# Nanobody edits at the surface of DinB

Target, damage-inducible protein DinB from Alphaproteobacteria: MISAEYCRLMARYNTWQNASLVTAADGLTNVDRWKDRGAFFQSIAATLNHIYWADALMLQRLKGNERPEETIKHSLTSPSDWDDFKTLRLQRNEEIEEWAARLLDADLNGIVVWYPGDGSTRIEKPKALCAIQLFNHQTHHRGQVHAMLTAAGAEPEPTDLSMLP

Starting nanobody: QVQLVETGGGSVQAGDSLTLSCAASERIEDFFRLGWYRQVPGKEREPVAALFIVNGKTNYADSVEGRFTISRDNAKNTMYLRMSSLKPEDTAVYYCAALAPLDIDEFYYYWGQGTQVTVSS

The site on DinB comprised helical residues, including H50, A54, M58, R61, H137 and H141, the strand residue W114, and loops around D36–Q42, I72–H74 and P116–G117. The nanobody reached it through all three CDR loops, with CDR3 lying against the helices.

All structures and binding effects were computed with a model rather than measured. Numbering is sequential along each chain, not an antibody scheme, and edited positions always belong to the binder. Each step was applied to the baseline, the best design up to that point.

## CDR3 and the helical face

Step 1 combined I to K at position 53, L to K at 102 and D to P at 103. Predicted binding was much weaker, with no reliable pose. The binder's D103 had formed a salt bridge with target R61 and a hydrogen bond to W114, neither of which a proline side chain can supply. Proline may also have disturbed the neighboring backbone bond from position 102 to target G117.

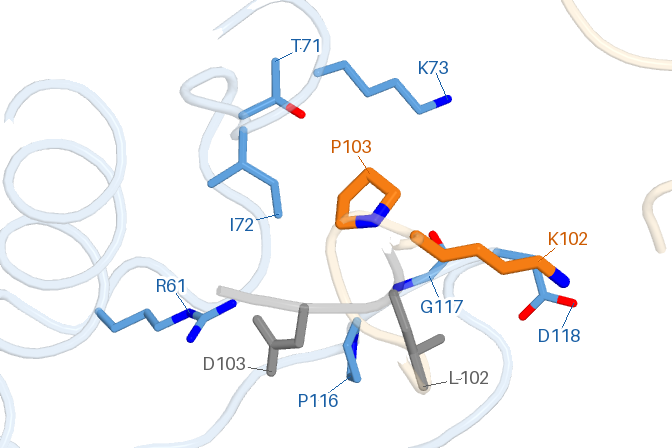
D to P at 103 and L to K at 102, laid onto the earlier pose near target R61, P116 and G117, with old side chains gray, new ones orange and target residues blue. Each close-up shows one of several predicted models, with close polar atoms joined by dashes; some don't hold up in repeat predictions, and the text doesn't count them.

Step 2 changed N to L at position 55, L to V at 102 and I to P at 104, and the predicted effect was strongly negative. The model could not place the binder with confidence. Leucine could not keep position 55's hydrogen bond to target Q42, and proline probably fitted poorly where isoleucine had rested against target A54, L57, M58 and H137.

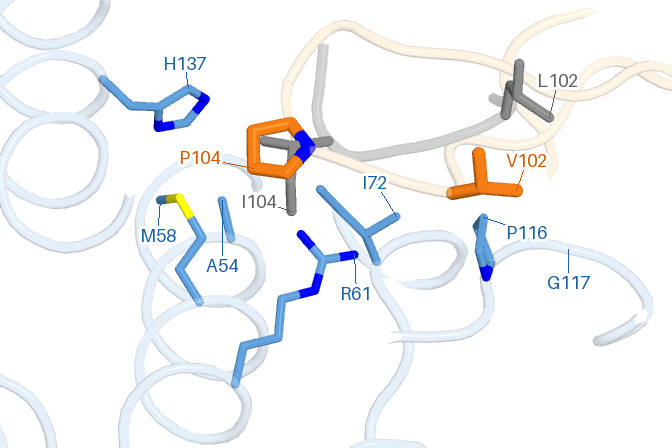
I to P at 104 and L to V at 102, with target A54, M58, G117 and H137.

Step 3, with D to N at position 30, I to V at 104 and F to W at 107, was computed to be highly unfavorable. No dependable complex emerged. Valine may have underfilled the helical patch, or tryptophan may have crowded target F40 and F41, where phenylalanine had sat. Position 30, previously hydrogen-bonded to target H74, also lost its charge.

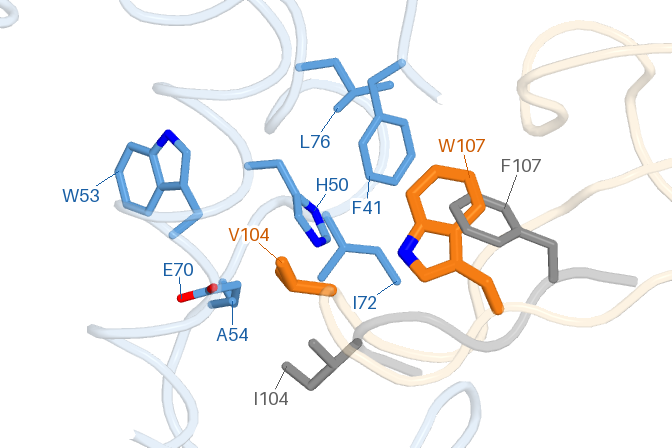
I to V at 104 and F to W at 107, with target F41, H50 and A54.

## CDR2 and the D36–Q42 loop

Step 4 introduced V to L at position 54, N to S at 55 and K to R at 57. Predicted binding was stronger, and this became the baseline. The binder's S55 kept a hydrogen bond to target Q42, added another involving the backbone, and also bonded to D36. Arginine preserved the salt bridge to D36 while packing against it, and leucine traded contacts with target W34 and L76 for Q42. The richer polar network plausibly helped, although no edit was tested alone.

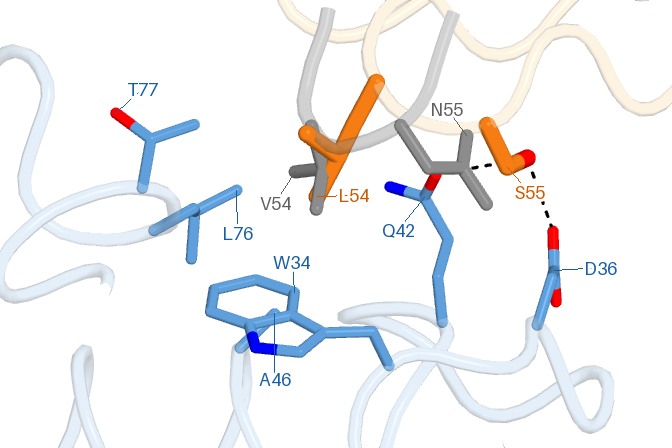
V to L at 54 and N to S at 55, with target W34, D36 and Q42.

## CDR3 between the helices and flanking loops

Step 5 changed I to V at position 53, I to L at 104 and F to L at 107, giving a design predicted to bind more weakly. Position 53 still had no consistent contact, but the pose moved. The binder's L104 left the helical patch and only grazed target R61 and P116, while L107 lay against target F41 and I72. New contacts to target F40 and T71 apparently did not offset the lost bonds to R61, W114 and G117.

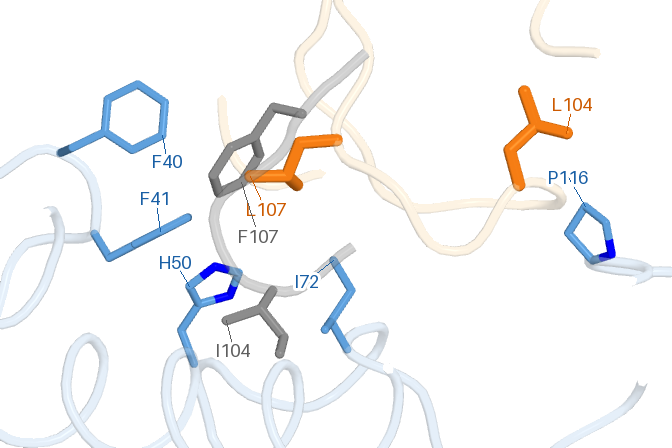
I to L at 104 and F to L at 107, with the old binder laid onto the new pose near target F40, F41 and P116.

In step 6, R to P at position 57, L to F at 102 and F to L at 107 made binding far less likely, by the model. The pose was uncertain. Proline removed the charge that had paired with target D36, and a phenyl ring may have been too bulky beside target G117.

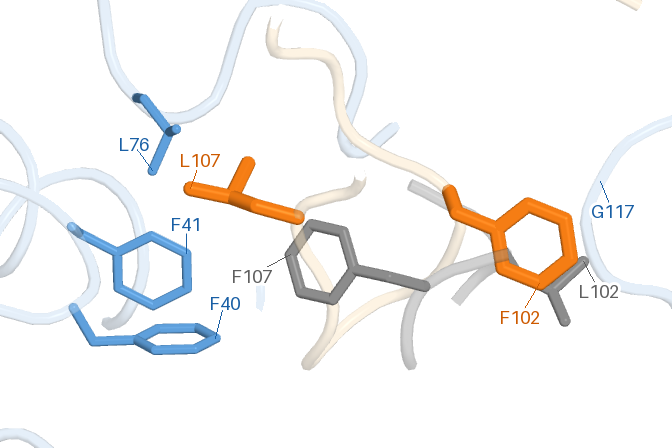
L to F at 102 and F to L at 107, with target F40, F41 and G117.

Step 7 brought together P to I at position 101, I to L at 104 and F to L at 107. The predicted effect was positive, and all three were carried forward. Proline had made no persistent contact in the baseline, whereas isoleucine reached the hydrophobic target residues F41, I72 and L76. The binder's L104 stayed on target A54, M58 and H137, and L107 retained F40. The same two leucines had appeared in step 5, so their effect seemed to depend on context, with I101 possibly steadying the loop.

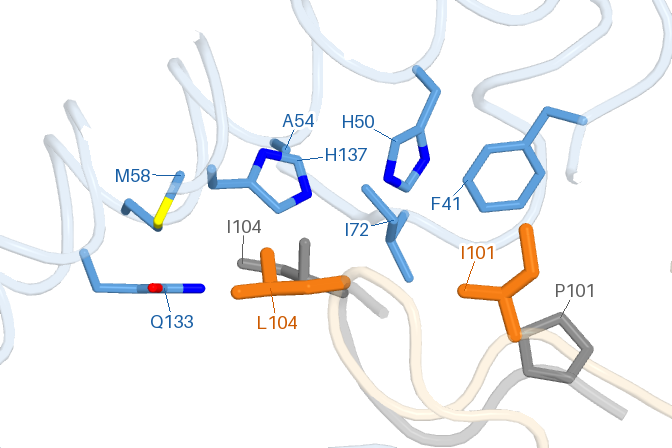
I to L at 104 and P to I at 101, with target F41, A54, M58, I72 and H137.

Step 8 changed R to K at position 33, A to E at 100 and L to V at 102. The result was predicted to bind more tightly and became the baseline. Alanine had not engaged the target, but glutamate packed against target K73 and formed a salt bridge, a plausible source of the gain. Valine touched target G117 but no longer P116, and position 33 remained out of steady contact. Elsewhere, the binder's L54 picked up target T77.

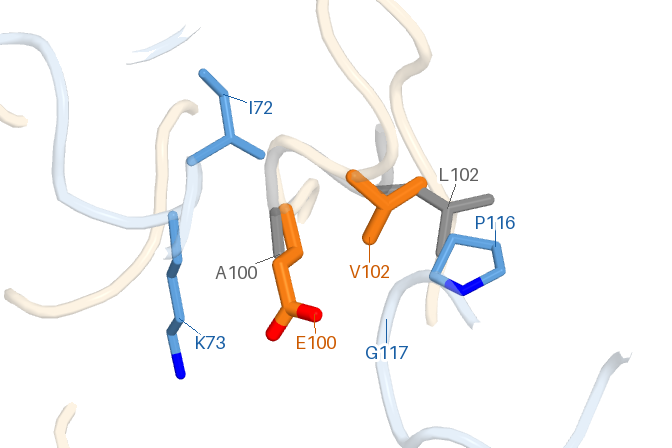
L to V at 102 and A to E at 100, with target K73, P116 and G117.

Step 9 tried F to K at position 32, D to N at 103 and L to P at 107. Predicted binding fell sharply, and the model found no convincing pose. Lysine put a charge where phenylalanine had covered target F41 and L76, asparagine could not form the salt bridge to R61, and proline replaced the leucine lying on F40. Any of these could have been responsible.

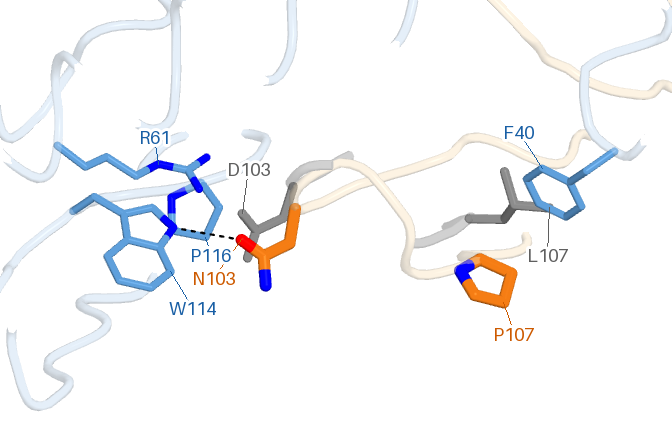
D to N at 103 and L to P at 107, with target F40, R61 and W114.

## Contacts across the three CDRs

Step 10 made the edits L to I at position 54, S to D at 55 and D to E at 103, which were computed to be very unfavorable. The binder's E103 kept its bonds to target R61 and W114 but lost P116, and I54 exchanged target T77 for L76. Aspartate at 55 lost serine's hydrogen bonds, perhaps because target D36 repelled it. The salt bridge from binder E100 to target K73 also disappeared, so even these modest edits had distant effects.

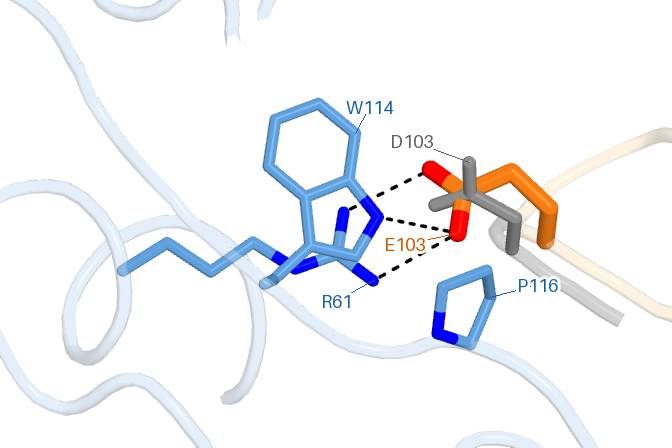
D to E at 103, with target R61, W114 and P116.

With E to R at position 26, S to N at 55 and L to S at 104, step 11 was much less likely to bind, by the model. No trustworthy pose was obtained. A small polar serine probably could not replace leucine against target A54, M58 and H137. Arginine also brought a like charge near target K73, and position 55 reverted to its starting residue.

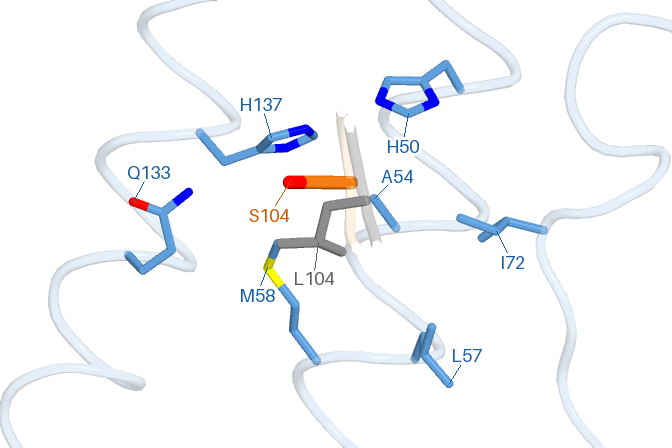
L to S at 104, with target A54, M58 and H137.

Step 12 changed E to N at position 26, D to L at 30 and L to Y at 54, and predicted binding was weaker. Tyrosine nevertheless packed more widely and hydrogen-bonded to target S43 and the W34 backbone, while binder L30 stayed on target H74. The losses were small: position 26's faint contact with target K73 and position 103's packing on W114. The contacts did not readily explain the outcome.

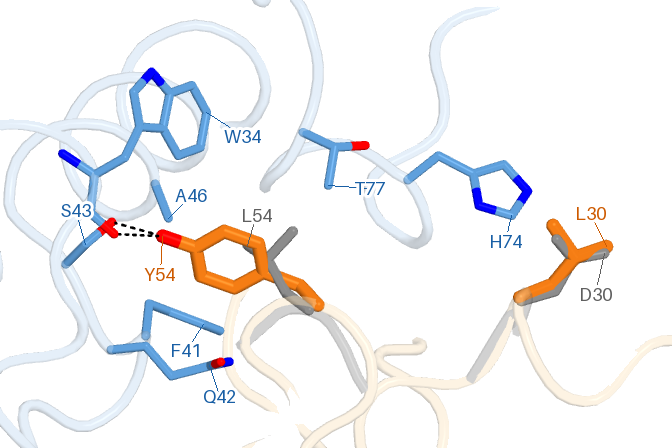
L to Y at 54 and D to L at 30, with target W34, S43 and H74.

For step 13, F to V at position 32, S to H at 55 and R to E at 57, the predicted effect was markedly negative. Glutamate replaced the salt bridge to target D36 with a close, probably repulsive pair of like charges. Histidine turned from target D36 and Q42 to W34, and valine kept L76 but lost F41. CDR3 also gave up its salt bridge to target K73 and its packing on W114 and H137.

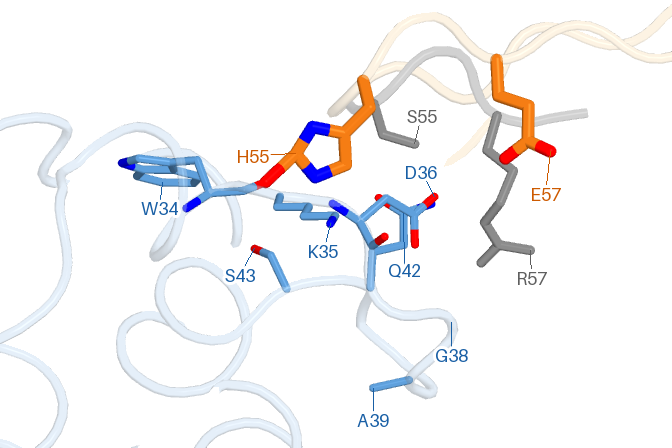
S to H at 55 and R to E at 57, with target W34, D36 and Q42.

## The hydrophobic contacts of CDR3

Step 14 combined D to E at position 30, I to G at 101 and L to F at 104. The variant was predicted to bind far more weakly and had no well-defined pose. Glycine removed the side chain covering target F41, I72 and L76, and a rigid ring may not have fitted between target A54 and H137. The role of the longer acid beside target H74 was unclear.

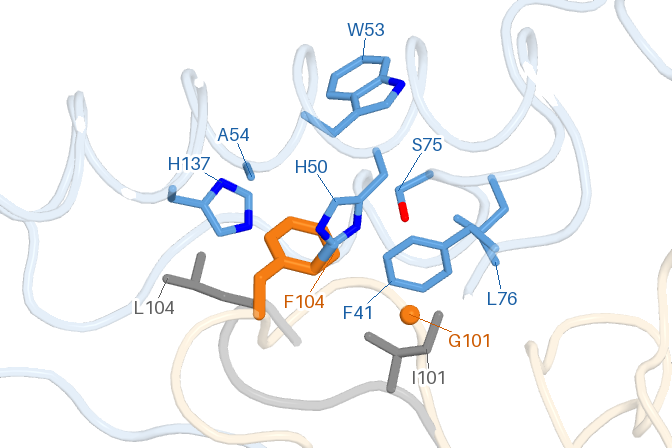
L to F at 104 and I to G at 101, with target F41, A54, L76 and H137.

Step 15, with I to M at position 101, D to S at 103 and L to P at 104, left predicted binding much weaker. Methionine held target F41 and L76 but not I72, serine lost the bonds to R61 and W114, and proline packed on target W53 and A54 without reaching M58 or H137. The unedited binder residue D105 lost its hydrogen bonds to target H50 and H141, suggesting that the loop had been displaced.

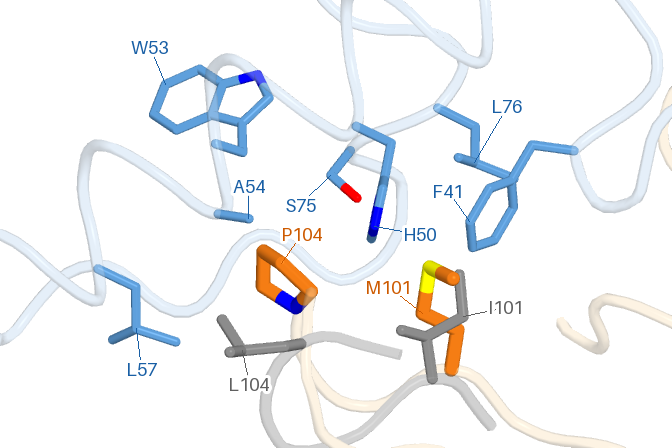
L to P at 104 and I to M at 101, with target F41, H50, W53 and A54.

## What the target favors

The best design came from step 8 and carried the edits of steps 4, 7 and 8. Its modelled interface was confident, and its predicted binding was much stronger than that of the start.

Final nanobody: QVQLVETGGGSVQAGDSLTLSCAASERIEDFFKLGWYRQVPGKEREPVAALFILSGRTNYADSVEGRFTISRDNAKNTMYLRMSSLKPEDTAVYYCAALEIVDLDELYYYWGQGTQVTVSS

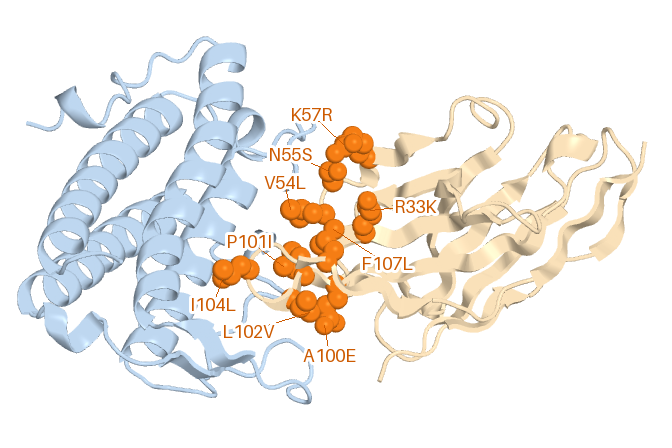
The whole final complex, with the target pale blue, the binder pale orange and side chains that differ from the start as orange spheres.

Because edits came in groups, single-position preferences remain inferences. The predictions favored a CDR3 that mixed acidic and aliphatic side chains. Binder E100 paired with target K73, D103 with R61 and W114, and the never-edited D105 with H50, H137 and H141. Among them, binder I101 covered target F41, I72 and L76, V102 sat at G117, leucine or isoleucine at 104 lay against A54 and M58, and leucine or phenylalanine at 107 met F40.

Outside CDR3, the predictions favored the binder's aromatic F32 against target F41 and L76, a medium aliphatic residue at 54, a small hydroxyl at 55 bridging target D36 and Q42, and a positive charge at 57. They argued against acids facing target D36, replacement of binder D103, new prolines in the contact loops, and much smaller, polar or aromatic residues at 104.